# Editing a minibinder against a Corynebacterium HIRAN domain protein

The target, a HIRAN domain-containing protein from Corynebacterium hindlerae: MHIYQVNQSDRFEVIIVGDEFCAETVSLIQSDQFWVALIPEPDHPEDSHAVSVRFRGQCIGYLSAYRAHQYLPEILAIIASGRVPFVRAAMTKLSPTSQDIYLALPQPGLLLRGDIPPAHPGFRPPPMFGRPLMA

The starting binder, 80 residues long: MKTLQEKFDEIVKNSKSKKEVALKGSKIFAEYLEEQYGVKVDGSNFEDKLDELIKLMEKGEIDYNLDDFELGFIQIFYRN

The site was a patch of target strands and loops, including Ile3, Trp35, Val84 and Phe86, with polar groups at Gln5 and Arg56. The binder met it mainly through helix 2, helix 4 and the loop after each.

All structures and binding effects here came from a prediction model, and none from a laboratory test. Each mutant was compared with the parent, meaning the best design up to that point. Edits always refer to binder residues.

## The two loops and helix 4

The first mutant combined Tyr32Phe, Lys40Val and Asn80Asp. Tyr32 had hydrogen-bonded to the backbone of target Arg56, Lys40 had paired backbones with target Met1, and Asn80 had lain against target Tyr4 and Gln5, bonding to the latter's backbone. The predicted effect was negative. The backbone pairing survived, but the other hydrogen bonds vanished, and a new salt bridge from Asp80 to target Arg113 apparently did not compensate.

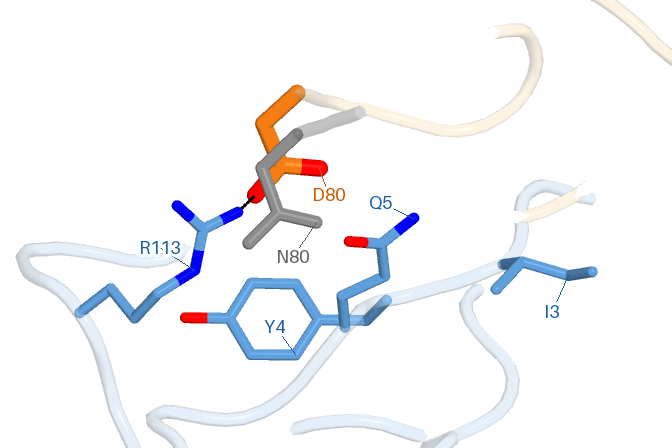
Asn80Asp near target Tyr4, Gln5 and Arg113, with the old side chain gray, the new one orange and target residues blue. In every panel, a dashed line is a polar contact in that particular model; a bond that most other predictions lack is treated as absent in the text.

Next came Lys40Tyr, Ile74Leu and Gln75Trp. Besides the Lys40 backbone pairing, this involved Ile74, which rested on target Trp35 and Phe86, and Gln75, which only grazed target Gln5 and Trp35. The mutant was far less likely to bind, by the model. It could not be placed reliably, so crowding by the tryptophan is only a guess.

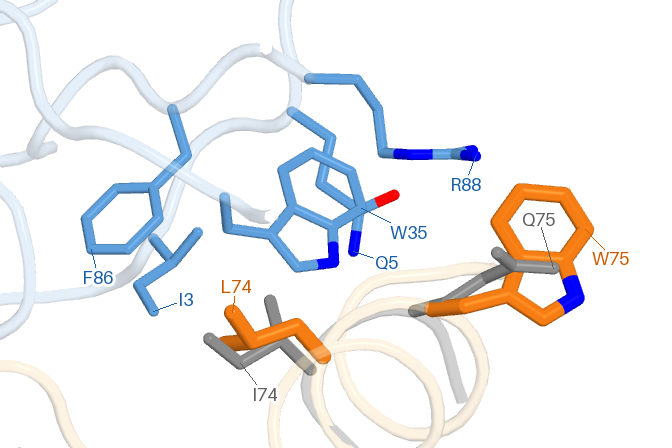
Ile74Leu and Gln75Trp overlaid on the parent's pose, near target Gln5, Trp35 and Phe86.

Ile74Val and Asn80Gly trimmed the residue on target Trp35 and Phe86 and the one beside target Tyr4 and Gln5. The calculation strongly disfavored the pair. Val74 kept the same partners, whereas Gly80 had no lasting contact, and binder Gly38 lost its backbone bond to target Met1. Losing the asparagine may have loosened the binder's tail.

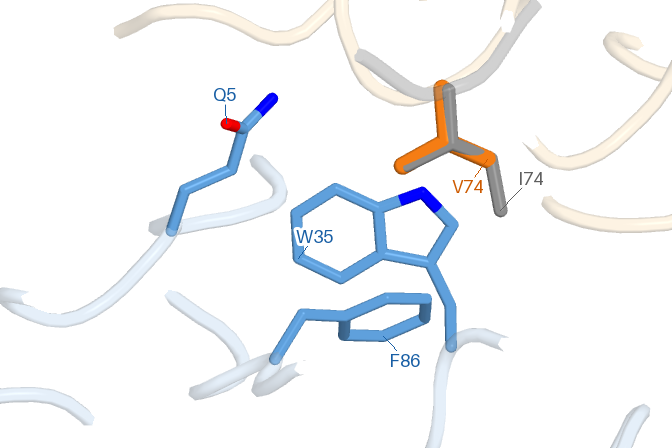
Ile74Val with target Gln5, Trp35 and Phe86.

## Helix 2 and the loop beside target Ile3

Val39Ala shortened a side chain nestled among target Met1, His2, Ile3 and Val84. It was predicted to be harmful. Alanine reached only Ile3, and although binder Leu33 now touched that residue too, the methyl group probably left the niche underfilled.

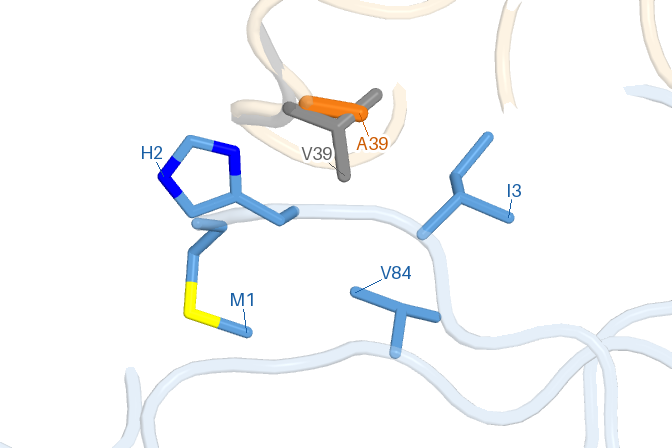
Val39Ala among target Met1, His2, Ile3 and Val84.

Phe29Leu changed a helix 2 residue that had no sustained contact with the target. This mutant was superior by the score and became the parent. Leucine made no lasting contact either, so the interface does not explain the gain; better packing within the binder is one possibility.

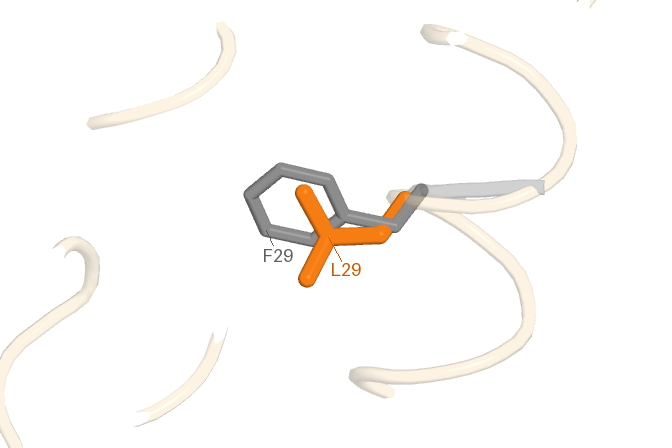
Phe29Leu, with no target residue close enough to draw.

## The edges near target Gly57 and Gln5

Gln36His, Asn65His and Gln75Phe put rings at three positions. Gln36 had leaned on target Gly57, Asn65 had no regular partner, and the backbone of Gln75 had bonded to target Gln5. The predicted effect was strongly negative. With no trustworthy complex to inspect, the cause remained unclear.

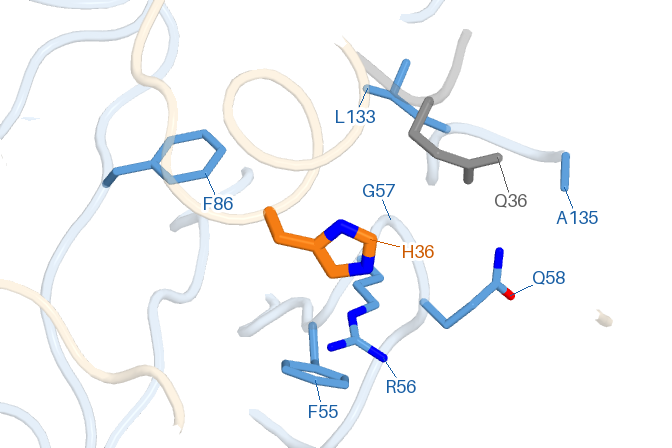
Gln36His overlaid on the parent's pose, near target Phe55, Arg56 and Gly57.

Gln75His was then paired with Tyr78Arg. Both old residues had bonded to target Gln5 through their backbones, and Tyr78 had also covered target Ile3. The mutant was much inferior by the score. His75 hardly reached the target, and binder Ile74 lost its own bond to Gln5. Arg78 bonded to Gln5 but left Ile3 and approached target Arg113, plausibly trading a nonpolar contact for charge repulsion.

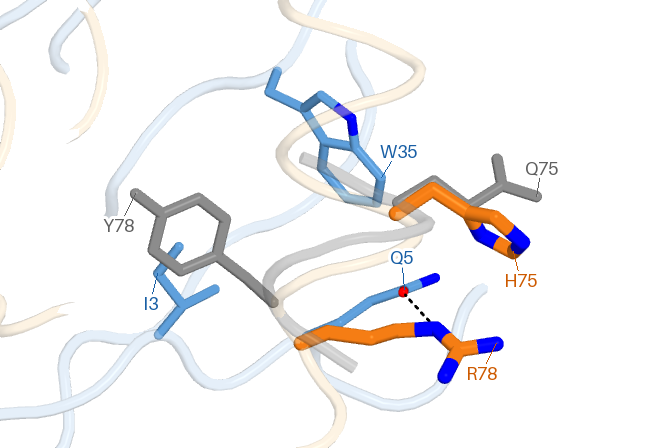
Tyr78Arg and Gln75His with target Ile3, Gln5 and Trp35.

## The patches around target Trp35 and Val84

Val39Ala returned alongside Leu71Lys. Val39 had occupied the niche by target Ile3 and Val84, while Leu71 had lain against target Phe34 and Trp35. The calculation disfavored this mutant. Ala39 again reached only Ile3, and Lys71 left Phe34 for target Gln33 and Arg88. The neighboring positive charges may have hurt, but the alanine had already been harmful alone.

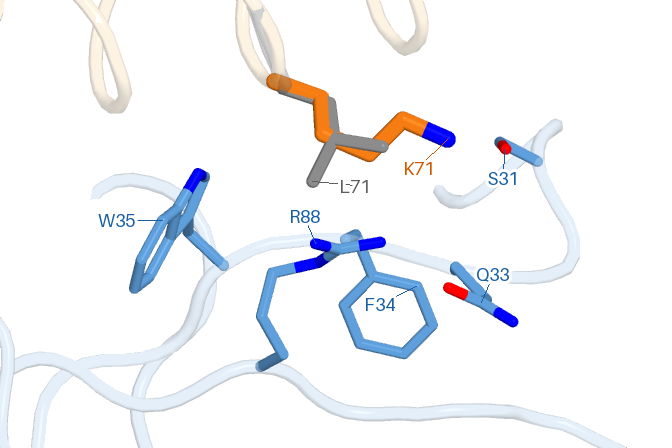
Leu71Lys near target Gln33, Phe34, Trp35 and Arg88.

Val39Ile, Leu66Met and Glu70Met altered the same niche residue and two that rested against target Arg56, Glu70 through a salt bridge. By the model, binding became far less likely, and no dependable pose emerged. Methionine cannot replace a carboxylate's charge, though the larger residue at 39 could equally have been responsible.

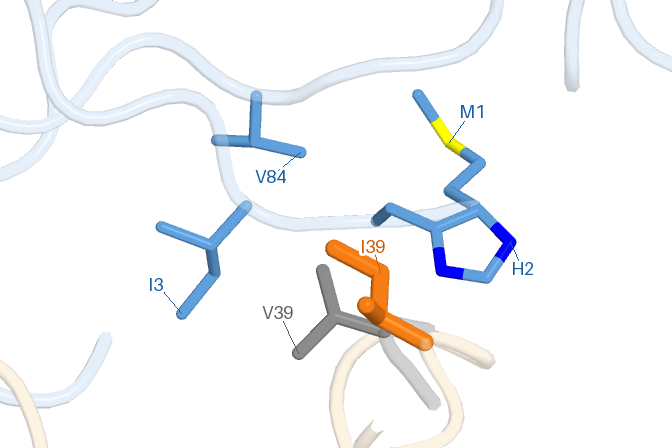
Val39Ile overlaid on the parent's pose, among target Met1, His2, Ile3 and Val84.

Val39Leu, on its own, added a carbon to the side chain among target Met1, His2, Ile3 and Val84. It was predicted to be very harmful. Leucine kept all those neighbors, while binder Ile74 gained target Ile3 and binder Gln36 lost target Gly57. With smaller and larger residues both faring poorly, the niche seemed to suit valine's size and shape.

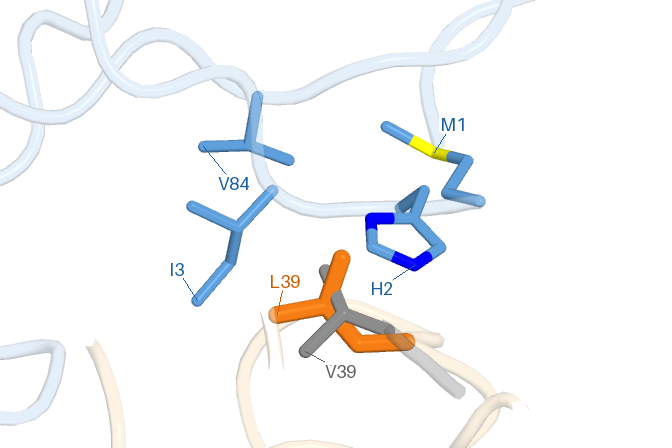
Val39Leu among target Met1, His2, Ile3 and Val84.

## Target Arg56 and the Trp35 surface

Tyr32Phe and Leu71Phe came together. Tyr32 had touched target Arg56 and bonded to its backbone, and Leu71 had covered target Phe34 and Trp35. The calculation favored the pair, and both edits joined the parent. Phe32 stayed against Arg56 without the hydrogen bond, while Phe71 extended its reach to target Gln33 and Arg88. A flat, uncharged ring should suit a surface of aromatic and arginine side chains, although neither edit was tested alone.

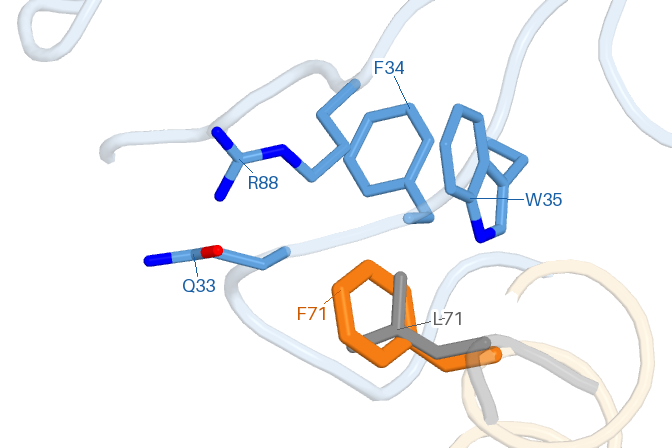
Leu71Phe with target Gln33, Phe34, Trp35 and Arg88.

Another mutant carried Leu4Phe, Asp67Gln and the reversal Phe71Leu. Leu4 had just brushed target Arg56, Asp67 had formed a salt bridge with it and bonded to the backbone of target Gln30 and Ser31, and Phe71 had spanned the Trp35 surface. The result was far inferior by the score. Phe4 made no lasting contact, and Leu71 gave up target Gln33 and Arg88. Gln67 added hydrogen bonds, including one to target Leu28, but lost the salt bridge, suggesting that these could not offset the missing charge and ring.

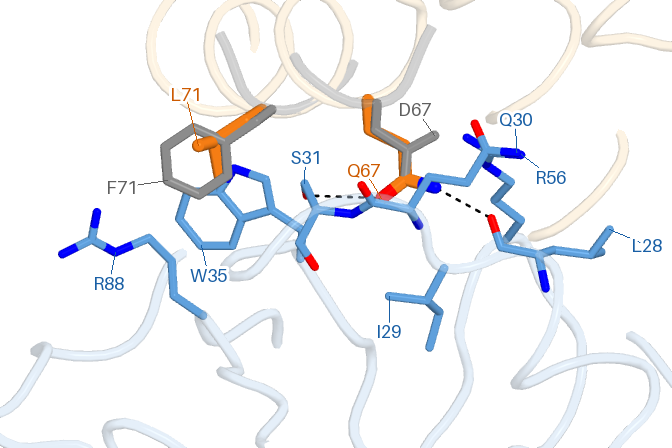
Asp67Gln and Phe71Leu near target Gln30, Ser31, Trp35, Arg56 and Arg88.

## The binder's tail and Tyr37

Arg79Ala and Asn80Ser shrank the two terminal residues. Arg79 had only skimmed target Gln5, whereas Asn80 had touched target Tyr4 and bonded to the Gln5 backbone. The predicted effect was large and negative. Ala79 remained marginal, Ser80 swapped both partners for a backbone bond to target Arg113, and the bond from binder Gly38 to target Met1 disappeared. Serine may have been too short to do the asparagine's job.

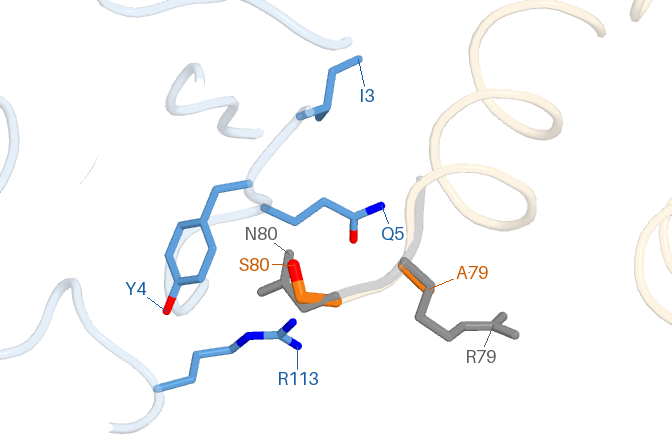
Asn80Ser and Arg79Ala with target Tyr4, Gln5 and Arg113.

Tyr37Trp, Lys40Thr and Tyr78Leu followed. Tyr37 had sat against target Ala37, Gly57 and Phe86, bonding to the Gly57 backbone; Lys40 had paired with target Met1, and Tyr78 had covered target Ile3. The calculation heavily disfavored this mutant. Thr40 and Leu78 kept their contacts. Trp37 touched more of the target, including Arg54 and Phe129, but lost the hydrogen bond, and binder Val39 slipped off target Val84. The wider ring may have disturbed the fit.

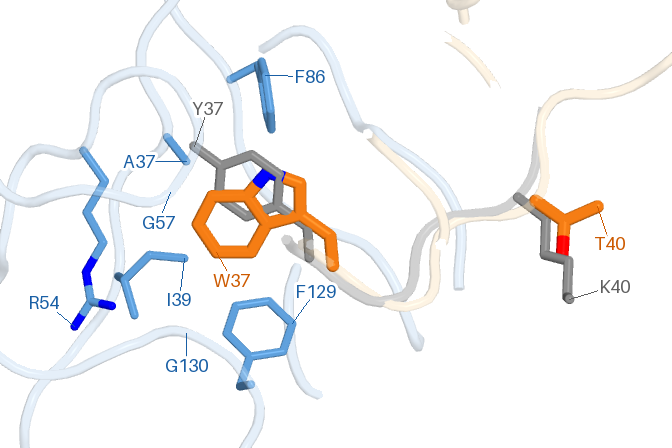
Tyr37Trp and Lys40Thr near target Ala37, Arg54, Gly57, Phe86 and Phe129.

Tyr78Val changed only the residue that lay on target Ile3 and bonded through its backbone to target Gln5. It was predicted to be very harmful. Valine retained both contacts, though binder Gly38 lost its bond to target Met1. Since arginine and leucine had also appeared in poor mutants, the broad ring probably covered Ile3 in a way these side chains could not.

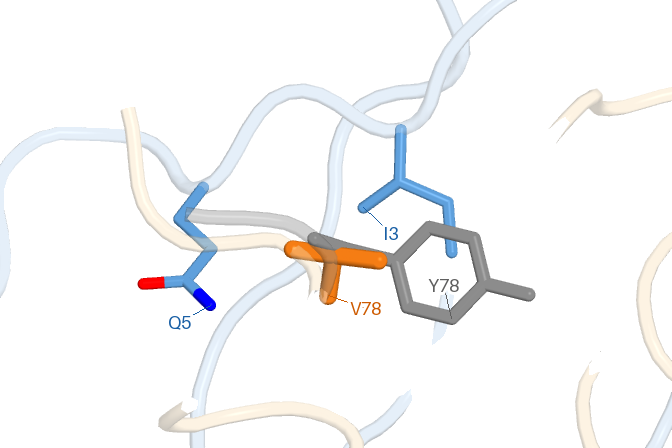
Tyr78Val with target Ile3 and Gln5.

## Around target Gln5 and Phe86

Ile28Leu, Gly72Asn and Gln75Gly altered two residues with no regular target contact, plus Gln75 at the fringe of target Gln5 and Trp35. This mutant was more likely to bind, by the model, and became the parent. None of the new residues gained a contact. Binder Leu4 settled against target Arg56, while binder Gly38 and Asp67 each lost a hydrogen bond. These shifts do not explain the gain, although relief of crowding would fit the poor showing of rings at 75.

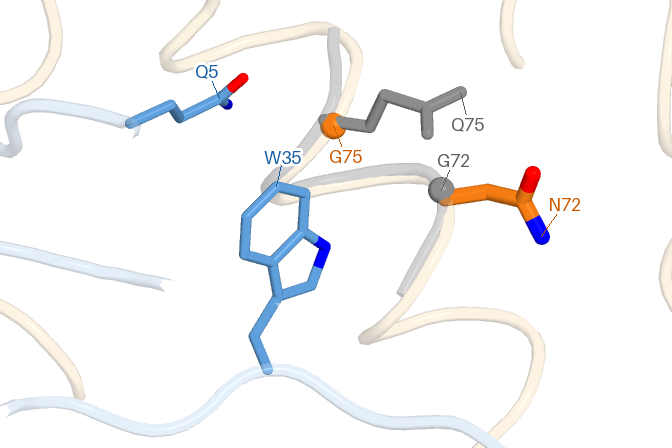
Gln75Gly and Gly72Asn near target Gln5 and Trp35.

Arg79Tyr replaced a residue that scarcely met target Gln5. The mutant was far inferior by the score. Tyrosine was just as peripheral, and binder Leu4 lost its contact with target Arg56, too little to account clearly for so large a drop.

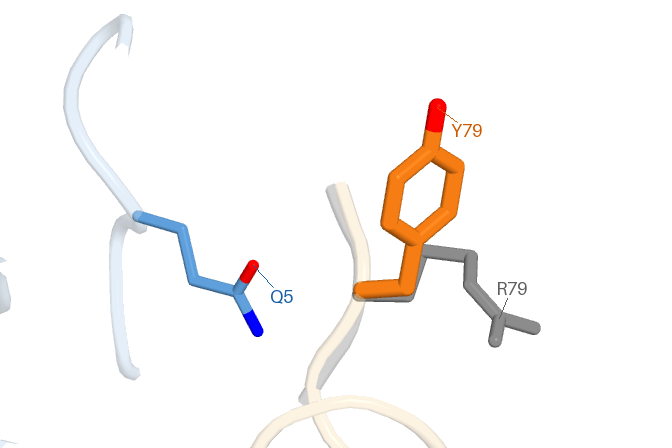
Arg79Tyr beside target Gln5.

Tyr37Ser, Phe71Met and Asn80Ser changed the residues on target Gly57 and Phe86, on the Trp35 surface, and beside target Tyr4 and Gln5. The predicted effect was strongly negative, and the model found no convincing arrangement. Removing two aromatic rings and the terminal amide probably weakened several anchors at once.

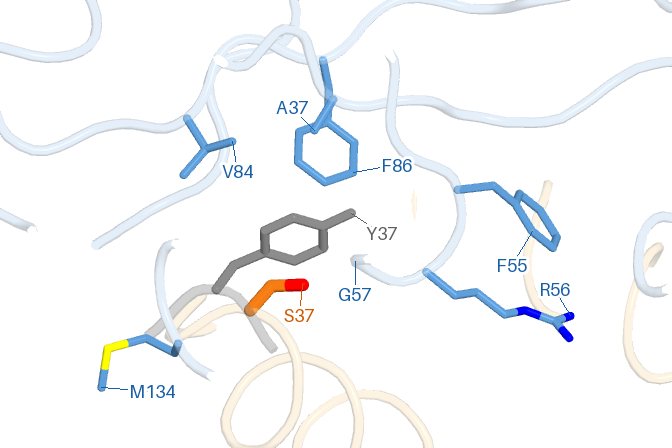
Tyr37Ser overlaid on the parent's pose, near target Ala37, Gly57, Val84 and Phe86.

## What this target wants from a binder

The best design carried Ile28Leu, Phe29Leu, Tyr32Phe, Leu71Phe, Gly72Asn and Gln75Gly. It had a confidently modelled interface and was far more likely to bind than the start, by the model.

Its sequence: MKTLQEKFDEIVKNSKSKKEVALKGSKLLAEFLEEQYGVKVDGSNFEDKLDELIKLMEKGEIDYNLDDFEFNFIGIFYRN

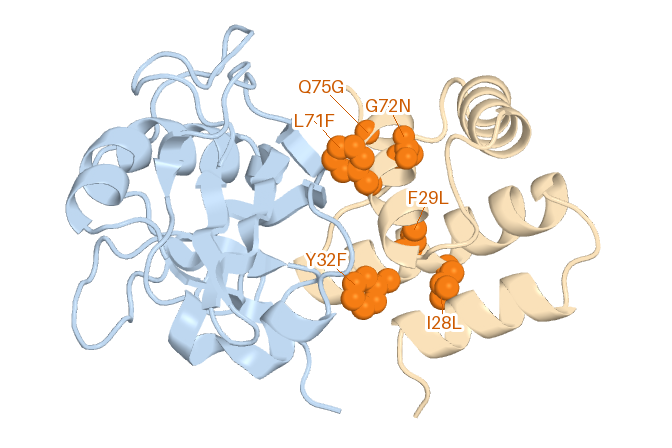
The final complex, with the target pale blue, the binder pale orange and side chains that differ from the start as orange spheres.

The predictions favor closely fitted nonpolar side chains on the target's strands. Single edits gave the clearest evidence, supporting binder Val39 beside target Ile3 and Val84, and binder Tyr78 over target Ile3. Combined edits pointed to binder Phe71 and Ile74 around target Trp35, and binder Tyr37 against target Phe86, with its hydroxyl reaching the target's Gly57 backbone.

At the rim, the favored designs kept the acidic Asp67 and Glu70 against target Arg56, a backbone pairing from Lys40 to target Met1, and the Asn80 amide at the backbone of target Gln5. Binder Leu29 and Arg79 were also preferred, for reasons their contacts did not reveal.

The predictions argue against resizing binder position 39, removing the ring at 78 or placing tyrosine at 79. More tentatively, they disfavor bulky rings at 75, neutralizing the acids, and positive charges near target Arg88 or Arg113. Extra contacts alone were a poor guide, since several mutants that gained them were predicted to bind less well.